# Designing a nanobody against a SnoaL-like protein

The target is a SnoaL-like domain-containing protein from Actinomycetes, and the sequence here may cover just one domain. The site combines a helical stretch, neighboring strands rich in hydrophobic side chains, and the loops around them.

Target sequence: MTSTTTVIDRLVEAINAHDLDAIETCFAPGYSVTTPAHPARSFTGRENVRRNWEGILAAHPTVYARAESRVHSGDEIWAEWEYTSDVGEHGQFWFRGVAITVISQGVIESARFYVEPVDTEGSPVRW

Starting nanobody: QVQLQESGGGLVQPGGSLRLSCAASGTTLSNNVVGWYRQAPGKERELVASIFIFGLTSYAESVEGRFTISRDNVKNTLYLQMNSLKPEDTAMYYCRDFNSKSWGQGTQVTVSS

Here is the predicted structure of the unmutated complex.
Amino acid sequence: MTSTTTVIDRLVEAINAHDLDAIETCFAPGYSVTTPAHPARSFTGRENVRRNWEGILAAHPTVYARAESRVHSGDEIWAEWEYTSDVGEHGQFWFRGVAITVISQGVIESARFYVEPVDTEGSPVRW
Amino acid sequence: QVQLQESGGGLVQPGGSLRLSCAASGTTLSNNVVGWYRQAPGKERELVASIFIFGLTSYAESVEGRFTISRDNVKNTLYLQMNSLKPEDTAMYYCRDFNSKSWGQGTQVTVSS
Repeated sequence: MTSTTTVIDRLVEAINAHDLDAIETCFAPGYSVTTPAHPARSFTGRENVRRNWEGILAAHPTVYARAESRVHSGDEIWAEWEYTSDVGEHGQFWFRGVAITVISQGVIESARFYVEPVDTEGSPVRW
Repeated sequence: QVQLQESGGGLVQPGGSLRLSCAASGTTLSNNVVGWYRQAPGKERELVASIFIFGLTSYAESVEGRFTISRDNVKNTLYLQMNSLKPEDTAMYYCRDFNSKSWGQGTQVTVSS
């Protein structure tokens, strides 16, 4: 068994196939996600994941995702994600970051999400 | 039936600011992918800004740093704050609900020196 052995693999494949049904089945019915750097963005329900991807695909029909550099820690998978669209659309839909997913019974039960728009113009962040 | 009503357009001098509003009925904007398009005379509509269900936002390169999209879940309203306006921002601005594929009727923004 060499492919799609994790739900993260299934999700990447589902997103890149633009298959809303396959995307939704990667998540538990009571799925919840938090965005700790932006707490107001948090939500629940896998139907909202489907609705989000439905809207993204309508707005950016060439969107492509990948999950790189994965670490397994207990029930969690930490992965570096990138979401991008055709070359001419990088300034409109292009995001990178880390998602920390809690896996139970082969599906994603919850996540902590740290994803930001890619900024190639780059002013230094001052702390 | 989903209805989207834009408001807040008007005439403004270069460097000025406007805030557009889009009031929605028949849908709940808080869990939809929504955005703003604009159409200048003789040009195709272009996507200006979007807000996604995780709260991530995306902007056209020509407006990044100047425009801010946001939504108010209690009022079921989408906003576009437009700062540092330029003559090339002159256009009819439309609200778009990507999930229902609905459009508003538009609000005119005119930036003239």

Every effect described here comes from comparing predicted interfaces, so structures and outcomes alike are computed, not measured. Residues are numbered sequentially along each chain, with no antibody numbering scheme.

In the starting model, the binder's CDR2 supplies a hydrophobic cluster of F52, I53, F54 and L56, which meets target residues including F43, I56, F93 and F95. From CDR1 and CDR3, binder N31, V33, F98 and N99 lie along the target helix between N48 and A59. Each design is compared with the baseline, meaning the best sequence so far, and its substitutions are dropped unless it becomes the new baseline.

## CDR1 and CDR3 along the helix

The first design combines N31D and F98H, and the calculation strongly disfavors it. Originally, binder N31 rests against target N48 and makes a backbone hydrogen bond to R51, while binder F98 covers target G55, A58 and A59. The variant has no reliable pose, so there are no new contacts to inspect. The added charge, the more polar ring or both could be responsible.

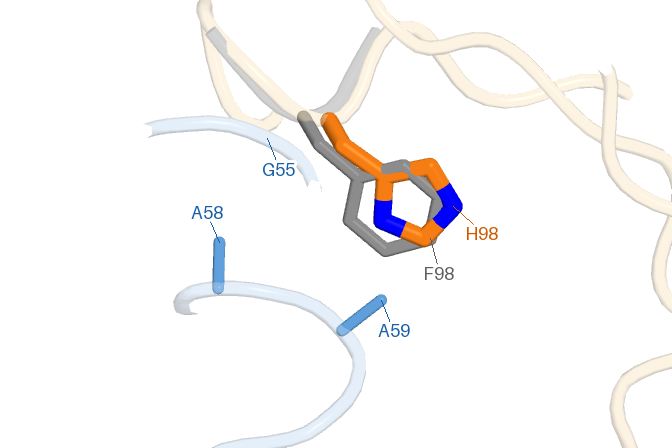
Binder F98H beside target G55, A58 and A59, with the old side chain in gray, the new one in orange and target residues in blue. Only one of the repeated predictions is pictured each time, with dashes for its possible hydrogen bonds; the text follows the consensus of the predictions, so the two can differ.

## CDR2 against the strands and nearby loops

Pairing V34L with F54L gives a large predicted gain, and both substitutions enter the baseline. Binder position 34 has no consistent target contact with either side chain. At position 54, phenylalanine touches target V33, F43 and F113, whereas leucine sits among V33, T35, R41, S42 and F43 and adds a backbone hydrogen bond to R41.

A smaller, branched hydrophobe may settle against this surface more easily than a rigid ring. That makes F54L the more visible explanation, but neither substitution is tested alone, and V34L could contribute from within the nanobody.

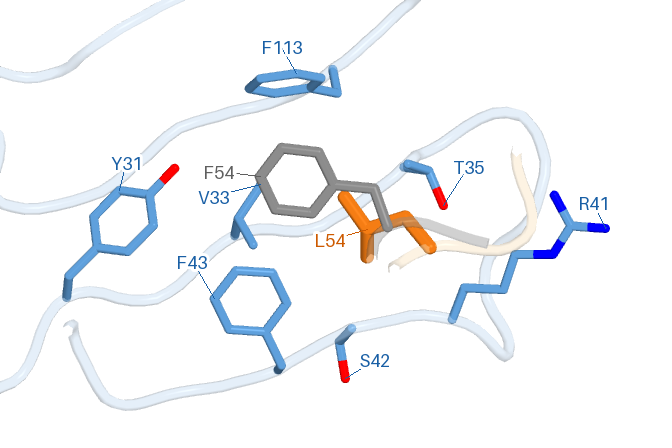
Binder F54L among target Y31, V33, T35, R41, S42, F43 and F113.

L56V is predicted to bind much worse. Binder L56 spans target F95 and V115, but valine reaches only F95. Elsewhere, binder E44 comes near the like-charged target E89, and binder N99 stops packing against target R51. The substitution looks conservative, yet leucine's extra reach seems to matter on these strands.

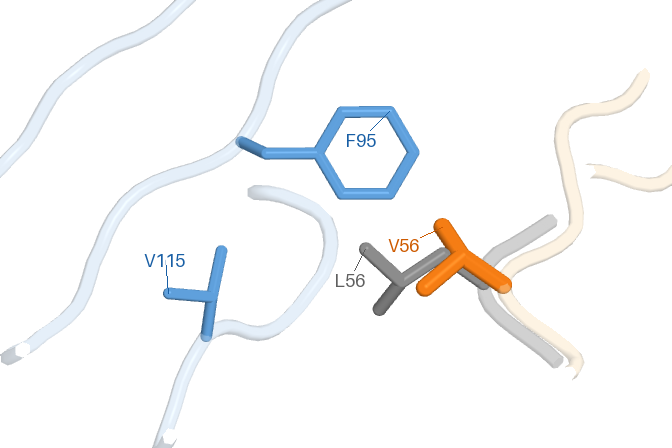
Binder L56V next to target F95 and V115.

With S58K, the result is a large predicted loss. Binder S58 only grazes target H60, Q92 and F95, while lysine lies against Q92 and hydrogen bonds to its backbone. Other contacts appear, including some with target H90, but the binder gives up packing against helix residues N48, R51 and A58. The new loop contacts may be a poor trade for the original fit along the helix.

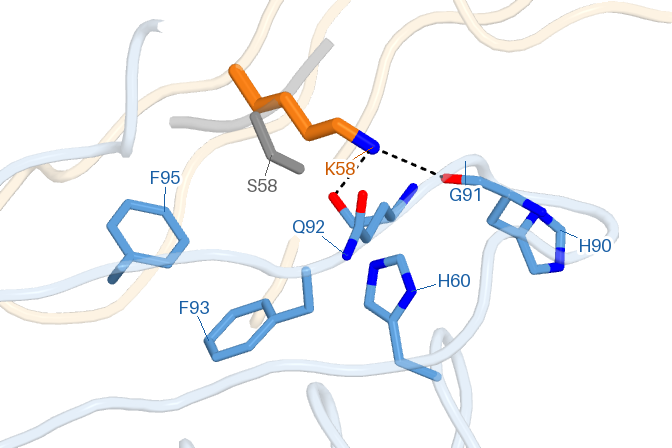
Binder S58K with target H60, H90, G91, Q92, F93 and F95.

## The CDR3 helix contacts and the CDR2 tip

N99Y is expected to hurt badly. Binder N99 hydrogen bonds to target E54 and to the backbone of R51, and also packs against R51. With tyrosine, the complex cannot be placed with confidence. A compact amide suits closely spaced polar partners, and a long aromatic side chain probably cannot reproduce that geometry.

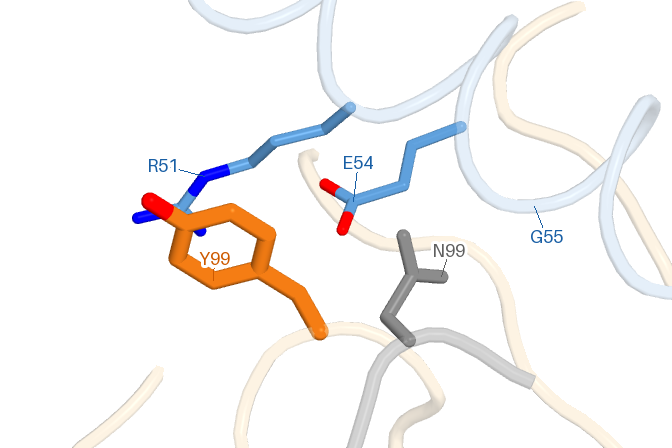
Binder N99Y facing target R51, E54 and G55.

At the CDR2 tip, L54Y is strongly disfavored by the calculation. Tyrosine touches target V33, F43 and F113, just as the starting phenylalanine does, and lacks leucine's packing against T35, R41 and S42. Binder L56 also loses target V115. The backbone hydrogen bond to target R41 survives, so that bond alone is not enough. Side-chain shape is the likelier reason for preferring leucine.

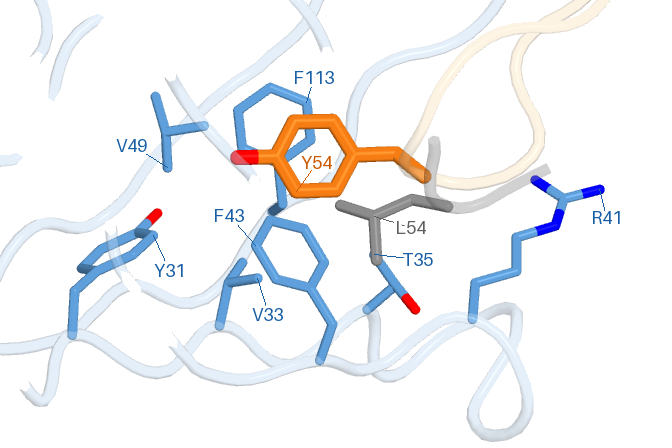
Binder L54Y surrounded by target residues including V33, T35, R41, F43 and F113.

On its own, F98H is predicted to bind worse. Histidine covers the same target G55, A58 and A59 as phenylalanine, so the contact pattern does not explain the loss. Glycine and alanine make a flat, nonpolar patch on a helix, which plausibly suits a phenyl ring better than a smaller, polar imidazole.

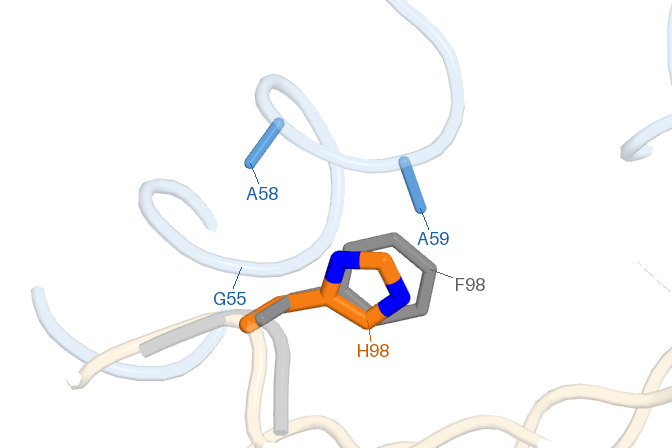
Binder F98H over target G55, A58 and A59.

## Between the helix and the aromatic patch

Together, N31F and F52Y leave the prediction about unchanged, and the baseline stays. Binder N31 makes only glancing contact in this baseline, whereas F31 packs against target F43, N48 and R51 and forms a backbone-to-backbone hydrogen bond with N52. Binder Y52 keeps phenylalanine's contacts with target I56, F93 and F95, and replaces packing against H60 with a hydrogen bond. The interface looks richer without being favored, and the two substitutions could be neutral or could offset each other.

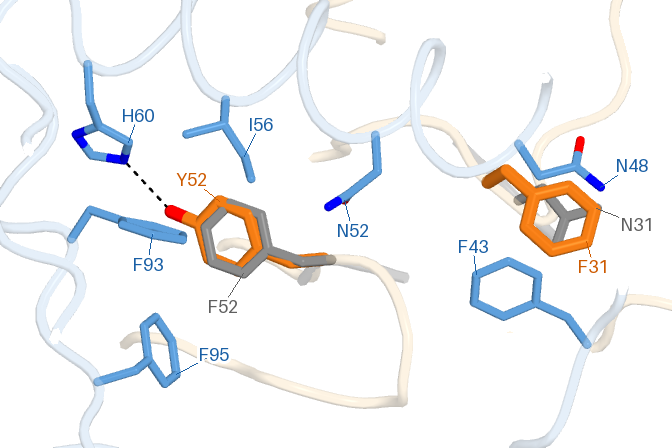
Binder F52Y and N31F with target F43, N48, N52, I56, H60, F93 and F95.

S58L is expected to make little difference and is not kept. Leucine replaces serine's light touch with packing against target F93 and F95, a sensible match for a hydrophobe. However, binder L56 loses target V115 and binder N99 loses its packing against target R51, which may cancel the benefit.

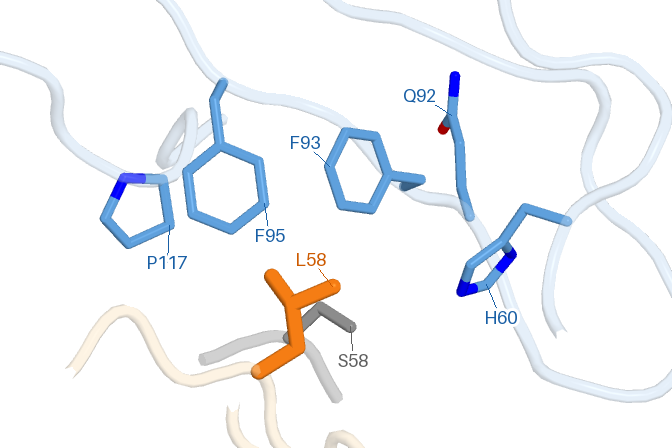
Binder S58L near target H60, Q92, F93, F95 and P117.

The calculation disfavors I53P. Binder I53 packs against target F43, N48 and N52, with a backbone hydrogen bond to N52. Proline touches target N52 and I56, the hydrogen bond disappears, and the nanobody shifts on the target. Proline has no backbone NH and restricts the loop's shape, and either property could account for the loss.

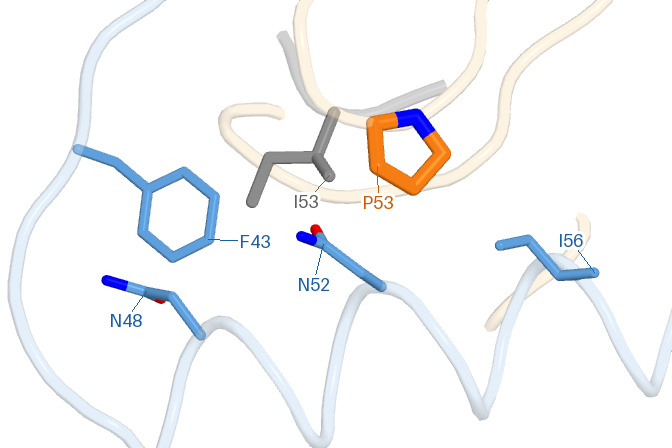
Binder I53P alongside target F43, N48, N52 and I56.

## The face of the helix

F98V brings a large predicted loss. Where the binder's ring covers target G55, A58 and A59, valine only brushes G55. The binder moves, and its N99 no longer hydrogen bonds to target E54. Hydrophobic character alone appears insufficient: these small target residues project very little, so the binder has to supply the reach and breadth.

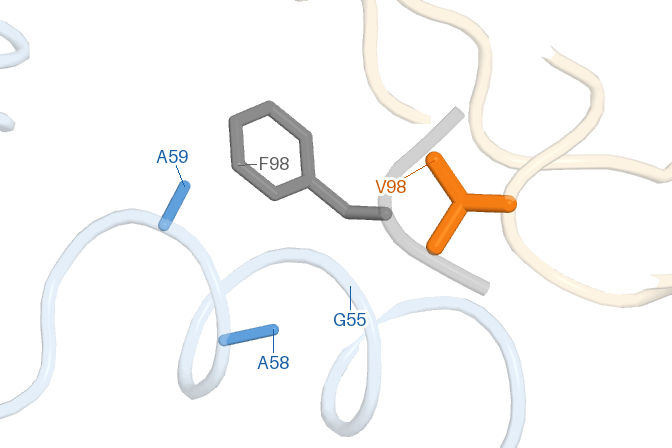
Binder F98V opposite target G55, A58 and A59.

In CDR1, N31L is predicted to bind much worse. Leucine turns asparagine's faint contact with target N48 and R51 into packing against R51, but the hydrogen bond between binder N99 and target E54 is lost. Disturbing that polar contact may cost more than the packing returns. Bulk alone is an unlikely cause, since the design containing N31F holds level.

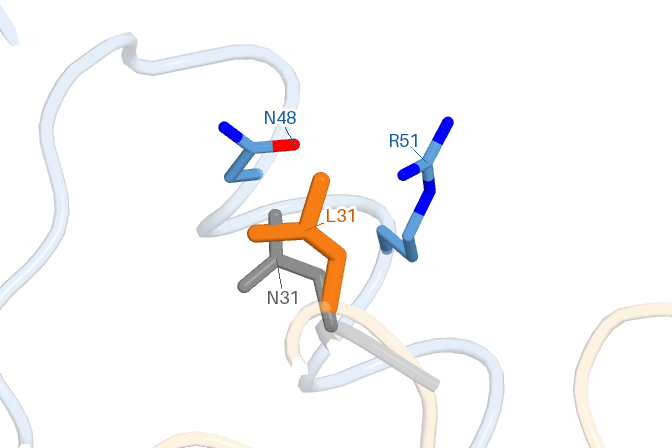
Binder N31L beside target N48 and R51.

## The hydrophobic contacts of CDR2 and CDR3

A design carrying L54K and T57A is strongly disfavored. In the baseline, binder L54 nestles against target V33, F43 and their neighbors, while binder T57 scarcely reaches target F95 and P117. No dependable pose emerges for the variant. Placing a charge in a largely hydrophobic spot near target R41 is a plausible cause, though the effect of T57A cannot be separated out.

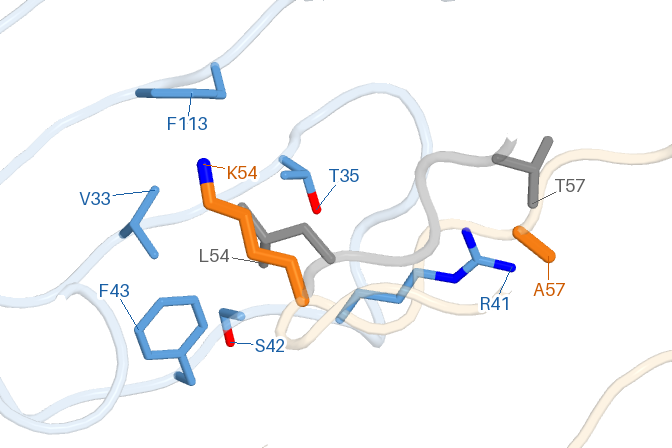
The binder's L54K and T57A design, with target V33, T35, R41, S42, F43 and F113.

F98Y is expected to hurt. Tyrosine still covers target G55, A58 and A59, while binder F52 loses target F95 and binder S58 gains a hydrogen bond to target H60. The local contacts offer no clear explanation. Taken with histidine and valine, though, the result suggests that this patch prefers a side chain that is both broad and nonpolar.

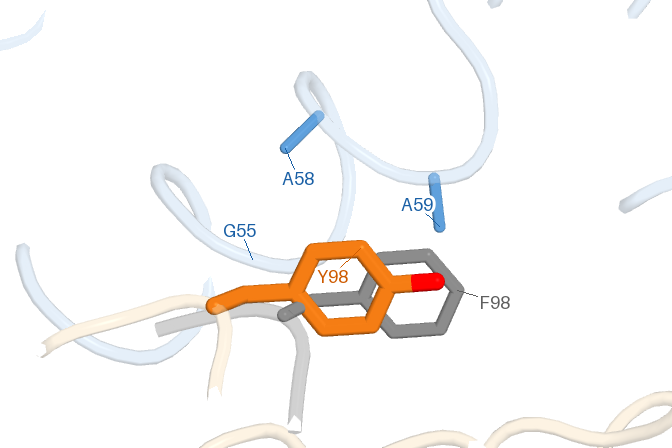
Binder F98Y against target G55, A58 and A59.

For F52Q, the predicted loss is large. Binder F52 touches target I56, H60, F93 and F95, and glutamine retains only F93. Packing against target N48 and R51 also falls away elsewhere. A flexible, polar amide is probably a poor fit between these mostly hydrophobic side chains.

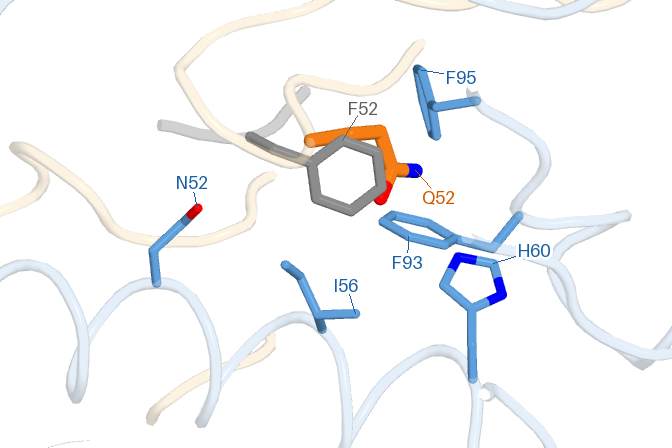
Binder F52Q among target N52, I56, H60, F93 and F95.

Combining I53T with S58D is predicted to make binding much worse. The variant yields no trustworthy arrangement of the complex. Threonine reduces the hydrophobic surface that binder position 53 offers to target F43, and aspartate puts a charge where serine skims target H60, Q92 and F95. Either could be costly, and this design cannot distinguish them.

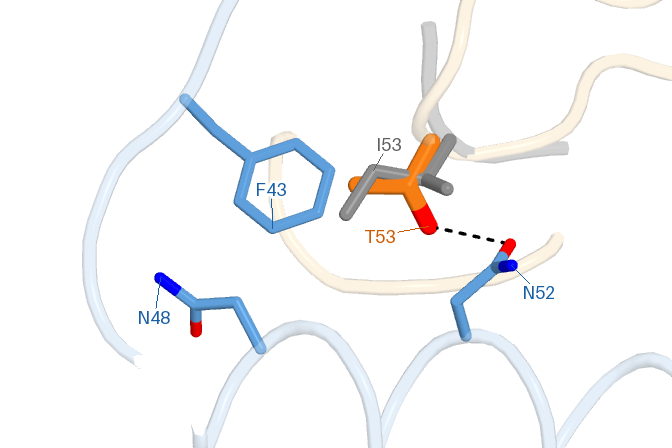
Binder I53T next to target F43, N48 and N52.

F52T is favored by the calculation and becomes the baseline. Threonine keeps the packing against target I56 and F93 but gives up the ring's contacts with H60 and F95. Meanwhile, binder N31 regains its backbone hydrogen bond to target R51, and binder framework residue E46 packs against and hydrogen bonds to target H90. Some packing against target T35, N48 and R51 is lost.

Glutamine is the useful comparison, because it also removes the ring but loses target I56. Threonine's short, branched side chain carries a methyl group that may preserve this contact while letting the surrounding interface settle differently.

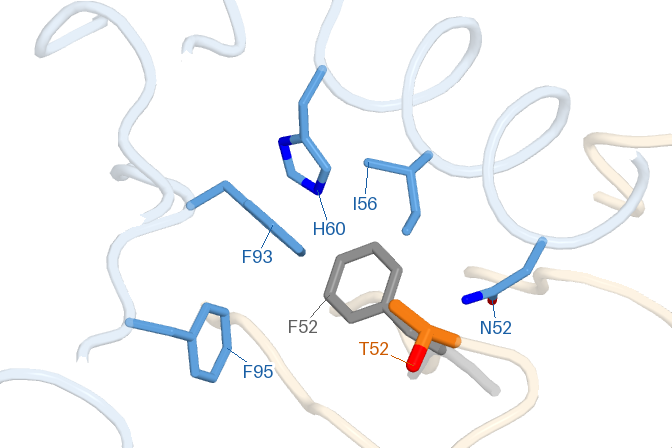
Binder F52T with target N52, I56, H60, F93 and F95.

## The interface as a whole

The best design carries V34L, F52T and F54L. It is predicted to bind much better than the starting nanobody, and its interface is modelled with confidence.

Final nanobody: QVQLQESGGGLVQPGGSLRLSCAASGTTLSNNVLGWYRQAPGKERELVASITILGLTSYAESVEGRFTISRDNVKNTLYLQMNSLKPEDTAMYYCRDFNSKSWGQGTQVTVSS

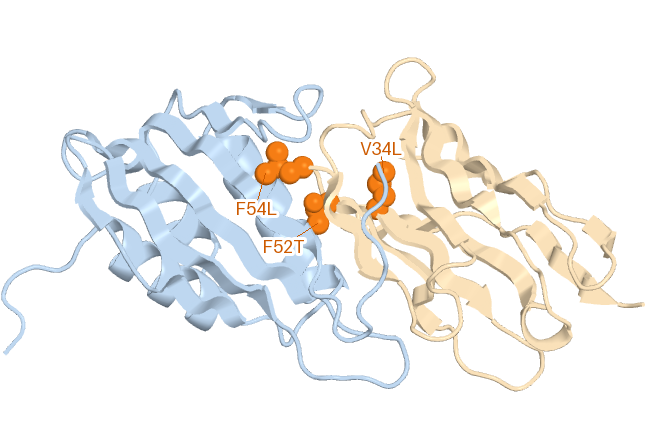
The final complex, with the target in pale blue, the binder in pale orange and the side chains changed by V34L, F52T and F54L as orange spheres.

On the strands, the predictions favor aliphatic side chains in the binder's CDR2. Leucine is preferred at position 54, tested alongside L34, and in the final model it touches target V33, F43 and F113. Binder I53 supplies packing against target F43 and a backbone hydrogen bond to N52, while position 56 does better with leucine's reach than with valine. At binder position 52, compact threonine is favored against target I56 and F93, an aromatic ring is workable, and glutamine is strongly disfavored.

Along the helix, the predictions favor a broad, nonpolar phenylalanine at binder position 98 over target G55, A58 and A59, and a small hydrogen-bonding asparagine at 99 for target R51 and E54. No tested design improves on the small polar residues at binder positions 31 and 58.

The calculations argue against tyrosine at binder position 54 or 99, proline at 53, leucine at 31, and a smaller or more polar side chain at 98. Every design that adds a charge at 31, 54 or 58 is also disfavored, although only S58K is tested alone. Extra contacts at one position are not enough to predict a gain, so check what each substitution costs across the rest of the interface.